Designing a Minibinder for a UspA Domain-Containing Protein

The binder covers a surface of this UspA domain-containing protein formed mainly by its C-terminal strand, the preceding helix and a nearby loop. The strand offers backbone groups for hydrogen bonding, the helix and loop present leucines, and charged residues lie around them.

Target sequence: MTIVVGYVSTKEGQAALQRALAEAKLRRTNLVVINSNRGGRDFDGDASARSESELERIATDAAADGVDMEVRQLVRGNEPAEDLISVADETGADLIVIGLRRRTPVGKLILGSNAQRILLDAPCAVLAVKA

Starting binder: DEEILSPEEREKLEKIFLKTVEETLDKYEGKDPGELAIEIFKKFLKESKEAGLSEEAFIIFYREKVGTIIIEVN

Predicted structure:
């Protein structure tokens, strides 16, 4: 079976990835990571290359722990939620993992539009990670 | 089923569901997914009734979301 996680290079995204890795190890499942770091405004290759390098390092560490980690890039033109849901359907995933963020300065937890879509449309259970 | 919920009913239920999840997750400090699910269910039902939605509309919508698991990580 498969776990799918959305990754961005933020505190919340890193927390989600680490939780997904721990869960994959515990359940003895493979992990599919959707890399959402497409370089925002200008889609520059430097931002994408940095996140790919970090994920390669993490994938190597995961393999040492017995977790088969596959990294997929965000499909051009899609929102992260669309890719996460599509991959979960394709793989028959048991779990989608997402990171939640808090709005500063009050610190309230806020569901962004991608998190909202995943909670409404996910074909499987959703693990929401508070950072 | 899609033929039972009107678009208006579905939109209202979706908004109430997302608000309930957000508020419950924000305040929930336990680590038991079952207790969290029960708390979400109770609040979602209460808010749906207060918004004028029938129990039948609530049940149809809620059955679609039964597979969702929400876990808090410290």
């Amino acid at each position: 079976m498969t776990i799918v996680v959305g990754y961005v290079s933020t505190k919340e995204g890193q927390a989600a990835l680490q939780r997904a890795l721990a869960e994959a190890k515990l359940r003895r499942t493979n992990l599919v990571v959707i890399n959402s770091n497409r370089g925002g405004r200008d889609f520059d290759g430097d931002a994408s290359a940095r996140s790919e390098s970090e994920l390669e390092r993490i994938a190597t560490d995961a393999a040492a722990d017995g977790v088969d980690m596959e990294v997929r890039q965000l499909v051009r033109g899609n929102e992260p939620a669309e890719d996460l849901i599509s991959v979960a359907d394709e793989t028959g995933a048991d779990l989608i993992v997402i990171g939640l963020r808090r709005r500063t300065p009050v610190g309230k937890l806020i569901l962004g539009s991608n998190a909202q879509r995943i909670l409404l449309d996910a074909p499987c259970a959703v693990l929401a990670v508070k950072a | 089923d899609e033929e039972i919920l009107s678009p208006e009913e579905r939109e209202k239920l979706e908004k109430i569901f997302l608000k309930t999840v957000e508020e419950t997750l924000d305040k929930y400090e336990g680590k038991d997914p079952g207790e969290l699910a029960i708390e979400i269910f109770k609040k979602f039902l209460k808010e749906s009734k207060e918004a004028g939605l029938s129990e039948e509309a609530f049940i149809i919508f809620y059955r679609e979301k039964v597979g969702t698991i929400i876990i808090e990580v410290n």

The 74-residue starting binder lays its first helix across target Leu109 to Leu111, Leu119 and Leu120, while its own C-terminal segment pairs with the target's backbone at Ala125 and Val126. Each design edits the baseline, meaning the best binder so far, and is compared with it. All structures and effects here are computed predictions, untested by experiment.

1. E14R, K65R and E72Q on the binder: predicted binding goes up against the starting baseline. Binder Arg14 and Arg65 rest against target Leu120 as their predecessors do, and position 65 keeps its hydrogen bond to that residue's backbone. Binder Gln72 gives up a salt bridge with target Lys130 and only grazes the strand. These contacts do not explain the gain. All three edits carry forward.

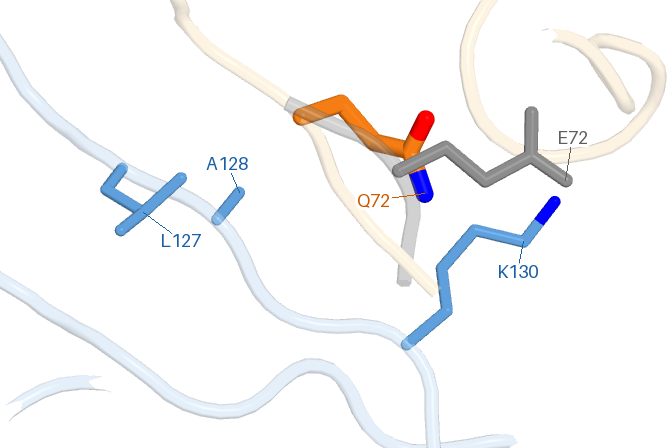
E72Q beside target Leu127, Ala128 and Lys130, with the old side chain gray, the new one orange and target residues blue. The close-ups each come from a single predicted structure, whose polar contacts are dashed; the text follows the consensus of the predictions, so the two can differ.

2. Incorporating T68P, Q72E and N74Q is predicted to reduce affinity. Yet binder Glu72 gains a salt bridge with target Arg19 and a backbone hydrogen bond with target Ala128, and binder Gln74 settles against target Val129 and Lys130. Binder position 68 makes little contact before or after. The contacts leave the loss unexplained, though proline might strain the end of the binder's third helix. The baseline stands.

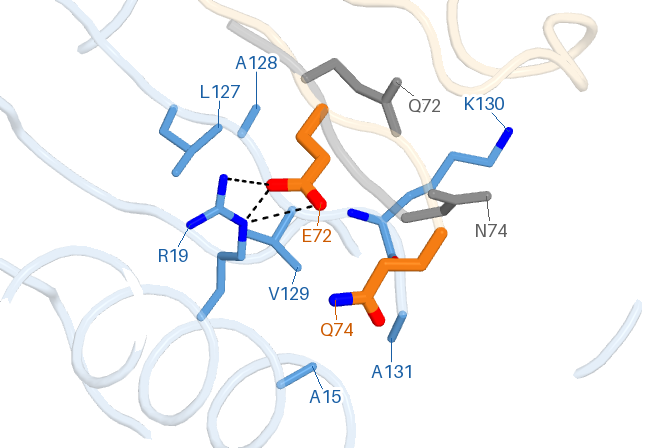
Q72E and N74Q near target Arg19 and Leu127 through Ala131.

3. With I71F and Q72E in place, the binder is predicted to outperform the baseline. Where binder Ile71 only brushes the target strand, Phe71 meets both Leu119 and Ala128 of the target, suggesting that the larger ring spans the space between helix and strand. Binder Glu72 forms a salt bridge with target Arg19 and backbone hydrogen bonds with target Ala128 and Lys130. Neither edit is isolated, and both enter the baseline.

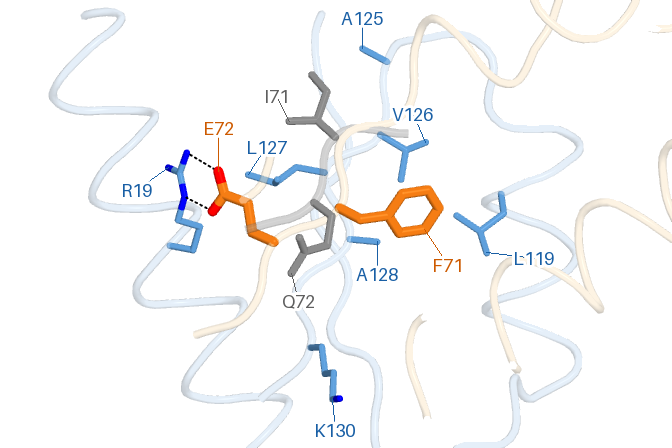
Q72E and I71F with target Arg19, Leu119, Ala128 and Lys130.

4. Variant L25F/E72D is modelled as a weaker binder than the baseline. Binder Phe25 keeps leucine's contacts and adds packing against target Leu100, Ala128 and Lys130. Binder Asp72 retains the salt bridge with target Arg19 but loses its backbone bond with target Lys130, and binder Phe71 leaves target Leu119. The shorter acid or the bulkier ring may unseat the binder's strand. Neither is kept.

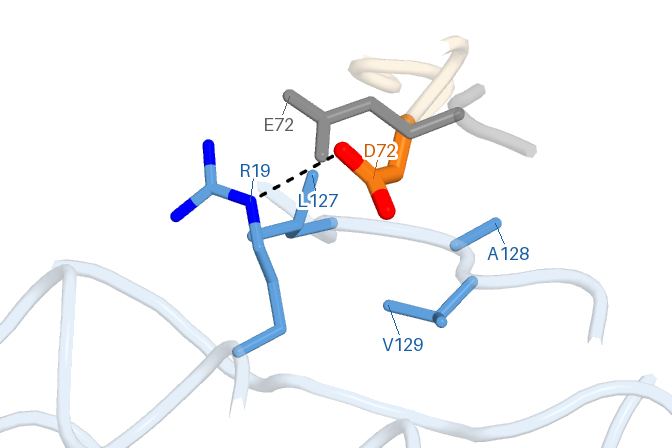
E72D beside target Arg19 and Leu127 through Val129.

5. I70L, E72R and N74T on the binder: predicted binding falls far below the baseline. Binder Leu70 and Thr74 preserve the backbone pairing at their positions. Binder Arg72, however, puts a positive charge beside target Arg19, where glutamate makes a salt bridge, and loses the backbone bond with target Lys130. Repulsion is a plausible cause, although the three edits, all discarded, cannot be separated.

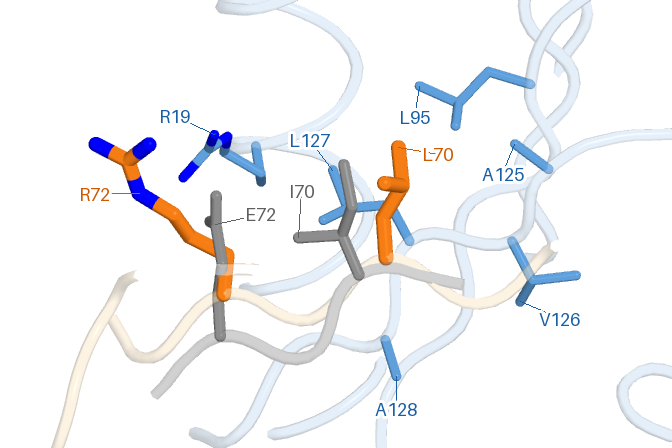
E72R and I70L with target Arg19 and Ala125 through Ala128.

6. Incorporating R14E, L25A and E72T is expected to reduce affinity sharply. No reliable bound arrangement emerges, so only the old contacts can guide us. In the baseline, which stays, binder Arg14 and Glu72 form salt bridges with target Asp121 and Arg19 respectively, and binder Leu25 lies against target Leu109. The edits would plausibly remove both charge pairs and shrink a hydrophobic contact.

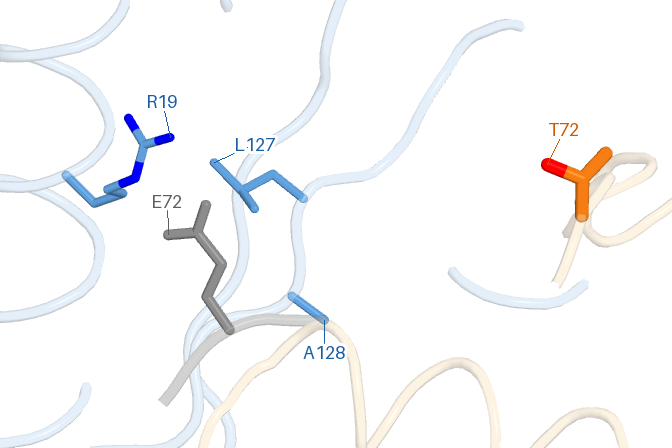
E72T laid onto the earlier design's pose, near target Arg19, Leu127 and Ala128.

7. With R65L and I69V in place, the binder is predicted to underperform the baseline by a wide margin. Binder Arg65 hydrogen-bonds to the target backbone at Leu119, Ala122 and Cys124; leucine's side chain has no donors and keeps only the contact with target Leu120. The smaller binder Val69 still reaches target Leu119 but loses Val126, and the binder shifts. Either loss could matter, and both edits are dropped.

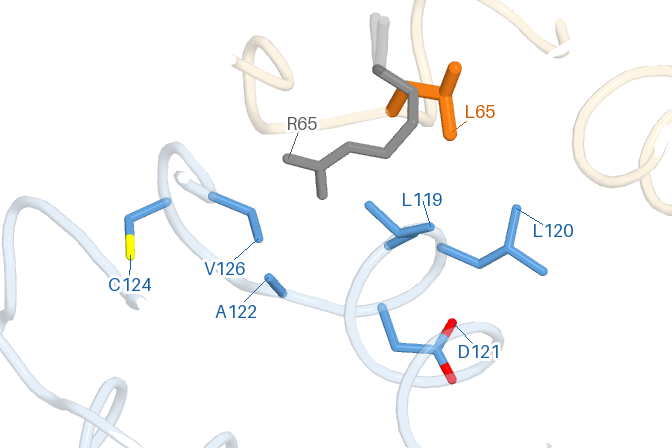
R65L near target Leu119, Leu120, Ala122 and Cys124.

8. Variant L18R/I70Y/E72W is computed to be a severely compromised binder, with no dependable placement on the target. In the baseline, binder Leu18 touches target Gln116 and Leu120, while binder Ile70 and Glu72 pair with the target strand. A charge beside the target's leucine, two bulky rings along the strand and the missing acid for target Arg19 could each contribute. The baseline holds.

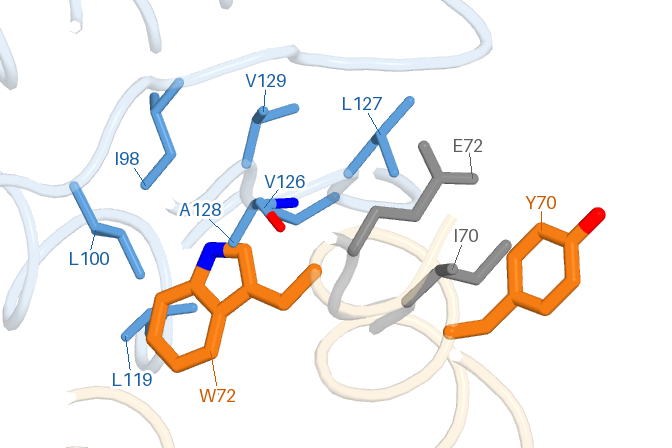
E72W and I70Y laid onto the earlier design's pose, with target Leu119 and Val126 through Val129.

9. E22M and V73S on the binder: predicted binding drops steeply from the baseline. Binder Glu22 lies along target Leu109, Ile110 and Leu111 and hydrogen-bonds to the backbone of the last. Methionine keeps only the packing against target Leu111. Binder Ser73 also gives up most of valine's contact with target Lys130. The hold on both loop and strand appears to loosen, and neither edit is retained.

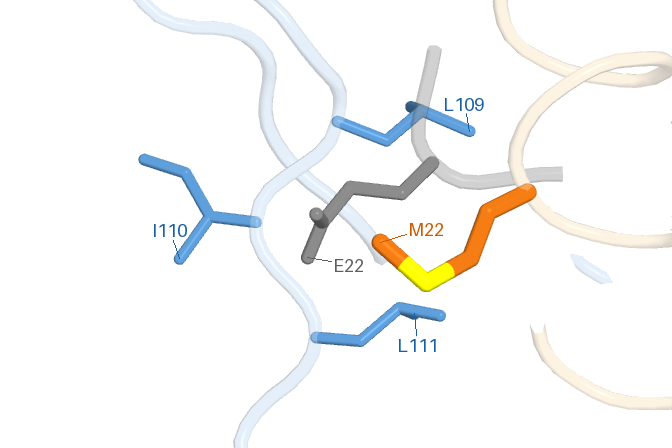
E22M beside target Leu109, Ile110 and Leu111.

10. Incorporating R14L, D26Y and F71Y is predicted to reduce affinity greatly, leaving the bound structure uncertain. In the baseline, binder Asp26 forms a salt bridge with target Arg102 and a hydrogen bond to the backbone of target Leu109. The edits remove that acid and the binder's charged partner for target Asp121, and add a hydroxyl to the ring facing target Leu119. Any of these might be costly; none carries forward.

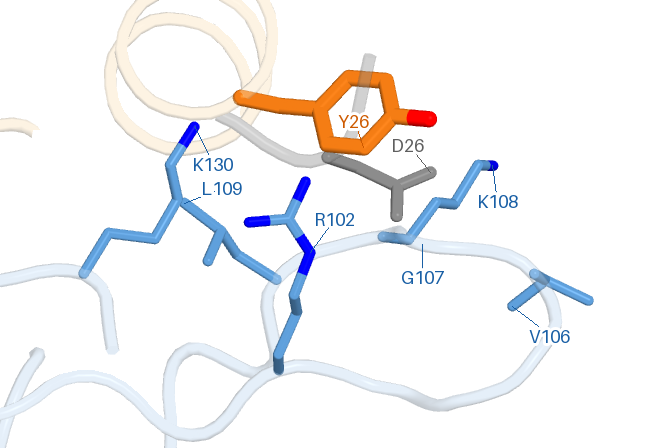
D26Y with target Arg102 and Val106 through Leu109.

11. With E22V and T68P in place, the binder falls well short of the baseline in predicted affinity. Binder Val22, like methionine before it, touches only target Leu111 and lacks glutamate's hydrogen bond. Binder Pro68 keeps threonine's contacts with target Ala125 and Val126. A weaker hold on the loop is a reasonable reading, though proline may carry its own cost. Both edits are set aside.

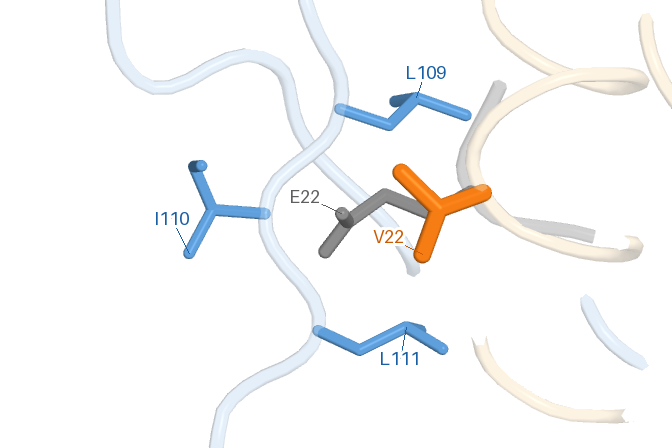
E22V beside target Leu109, Ile110 and Leu111.

12. Variant E22L/D26S is modelled as a much poorer binder than the baseline. Binder Leu22 still covers target Leu109 through Leu111 but cannot make glutamate's hydrogen bond. Binder Ser26 loses aspartate's bonds to target Arg102 and Leu109. Hydrophobic coverage alone thus seems insufficient on this loop, whose backbone and arginine suit acidic partners. The baseline is unchanged.

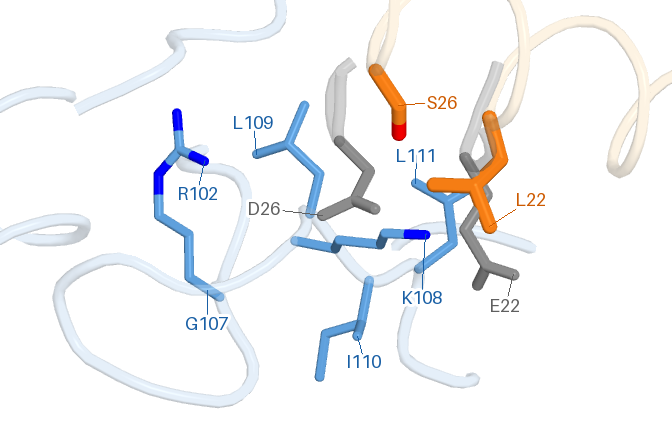
E22L and D26S with target Arg102 and Gly107 through Leu111.

13. F17Y and Y28N on the binder: predicted binding is far below the baseline. Binder Tyr17 presses against target Leu119 and Leu120, where phenylalanine makes scant contact, but binder Asn28 loses the hydrogen bond from the Tyr28 backbone to target Lys130. The binder moves, and its Arg65 trades bonds to target Leu119 and Ala122 for one to Leu120. The added packing may not repay that rearrangement. Neither edit stays.

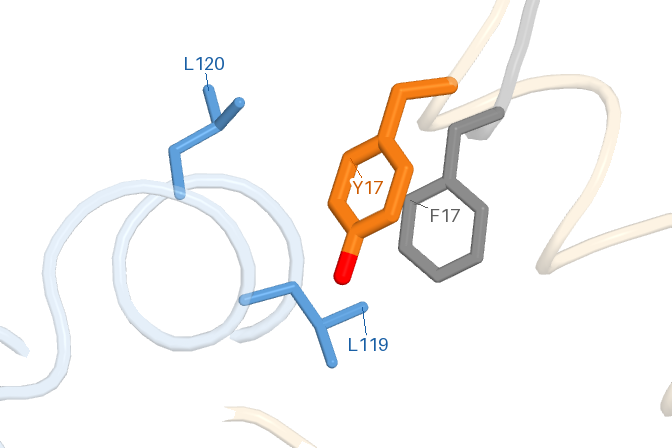
F17Y beside target Leu119 and Leu120.

14. Incorporating I69E, I70L and F71K is expected to cut affinity heavily, and no trustworthy complex results. In the baseline, binder Ile69 and Phe71 both meet target Leu119, and touch target Val126 and Ala128 respectively. Placing charged side chains against this nonpolar patch would probably strip them of water with little compensation. Binder Leu70 is a milder change, but is not tested alone. All three are discarded.

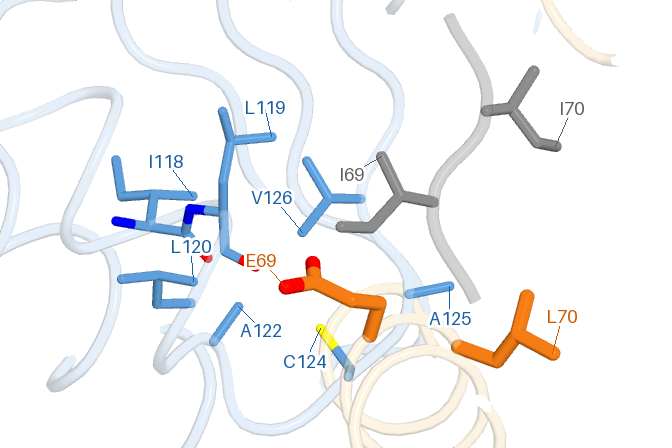
I70L and I69E laid onto the earlier design's pose, near target Leu119, Ala125 and Val126.

15. With F17Y, E22G and N74E in place, the binder is predicted to underperform the baseline severely. Its position on the target is unresolved. Glycine removes the binder side chain that holds target Leu109 through Leu111, and may destabilize the first helix. The effects of replacing binder Phe17, which skims target Leu120, and binder Asn74, which pairs with target Lys130, are unclear. The baseline remains.

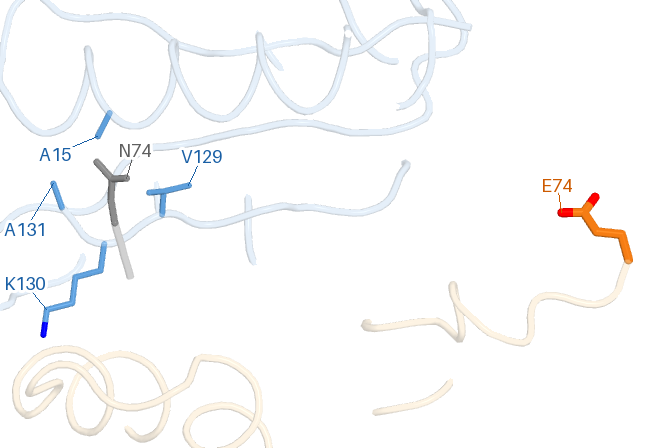
N74E laid onto the earlier design's pose, near target Ala15 and Val129 through Ala131.

16. Variant L25I/R65P is computed to be a far weaker binder than the baseline. Binder Ile25 preserves leucine's contacts and adds packing against target Leu100 and Lys130. Binder Pro65 loses arginine's hydrogen bonds to the target backbone, and nearby binder Thr68 no longer pairs with target Val126. The lost bonds, perhaps with helix distortion by proline, offer the likeliest explanation. Both edits are dropped.

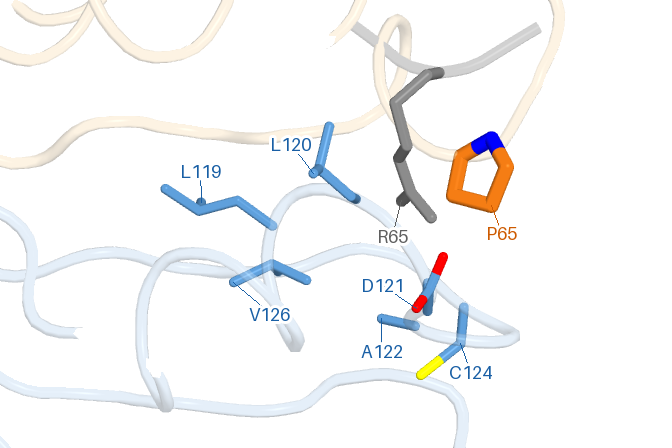
R65P near target Leu119, Leu120, Ala122 and Cys124.

17. L25Y and Y28R on the binder: predicted binding is sharply down, with no credible bound geometry. Binder Leu25 and Tyr28 both use their backbones to bond to target Lys130 in the baseline. A tyrosine may fit poorly beside target Leu109, and an arginine may be repelled by target Lys130, but both ideas are conjecture. Neither edit is adopted.

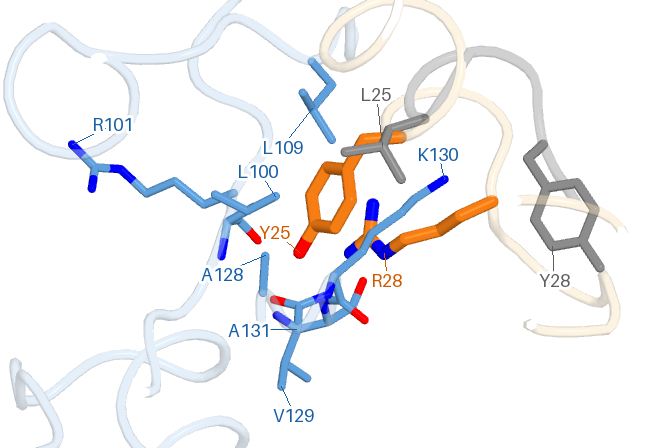
L25Y and Y28R laid onto the earlier design's pose, with target Leu100, Leu109 and Lys130.

18. Incorporating D26Q and Y28M is predicted to reduce affinity. Binder Gln26 keeps aspartate's hydrogen bond to the backbone of target Leu109 but loses the salt bridge with target Arg102. Binder Met28 lacks tyrosine's link to target Lys130. The surviving loop bond may explain why this loss is milder than in the designs with serine or tyrosine at binder position 26. The baseline stands.

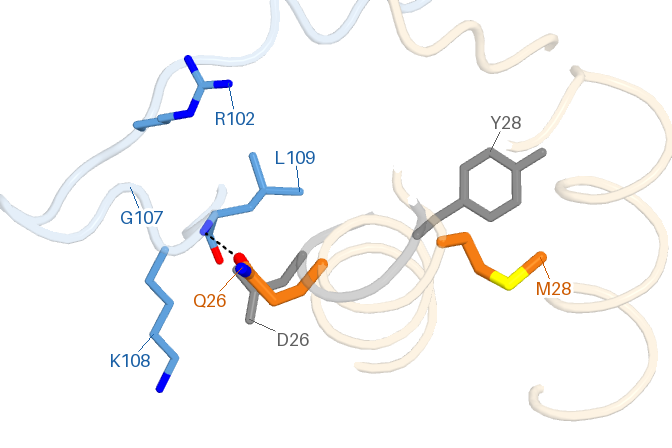
D26Q and Y28M with target Arg102 and Gly107 through Leu109.

The best binder overall is design 3, which has a confidently modelled interface and is predicted to bind far better than the start. It carries E14R, K65R and I71F, with position 72 back at its original glutamate.

Final binder: DEEILSPEEREKLRKIFLKTVEETLDKYEGKDPGELAIEIFKKFLKESKEAGLSEEAFIIFYRERVGTIIFEVN

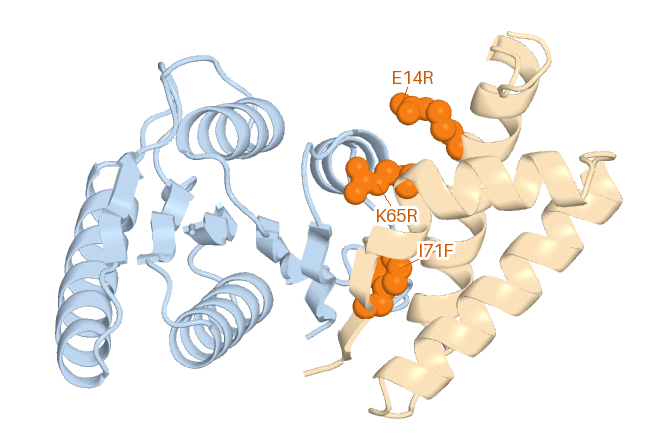
The whole final complex, with the target pale blue, the binder pale orange and side chains that differ from the start as orange spheres.

Because every design combines edits, the preferences of individual positions are inferences. The predictions favor a binder whose residues 68 to 74 pair with the target backbone from Val126 to Lys130. Within that segment they favor sizeable hydrophobic side chains, Ile69 and Phe71, facing target Leu119, and Glu72 facing target Arg19. Just before it, arginine at binder position 65 supplies hydrogen bonds to the backbone around the end of the target helix.

On the binder's first helix, the predictions favor Glu22 and Asp26 to hold the target loop's backbone, with Asp26 also pairing with target Arg102. Aliphatic side chains at binder positions 18, 21 and 25 cover the target's leucines, binder Arg14 complements target Asp121, and binder Tyr28, in the following loop, is best retained. Predicted binding suffers in designs with charges at binder positions 69 and 71, a positive charge at 72, nonpolar residues at 22 or 65, aromatic rings at 25, or proline at 65 or 68. Above all, the predictions discourage trading the interface's hydrogen bonds and salt bridges for extra packing.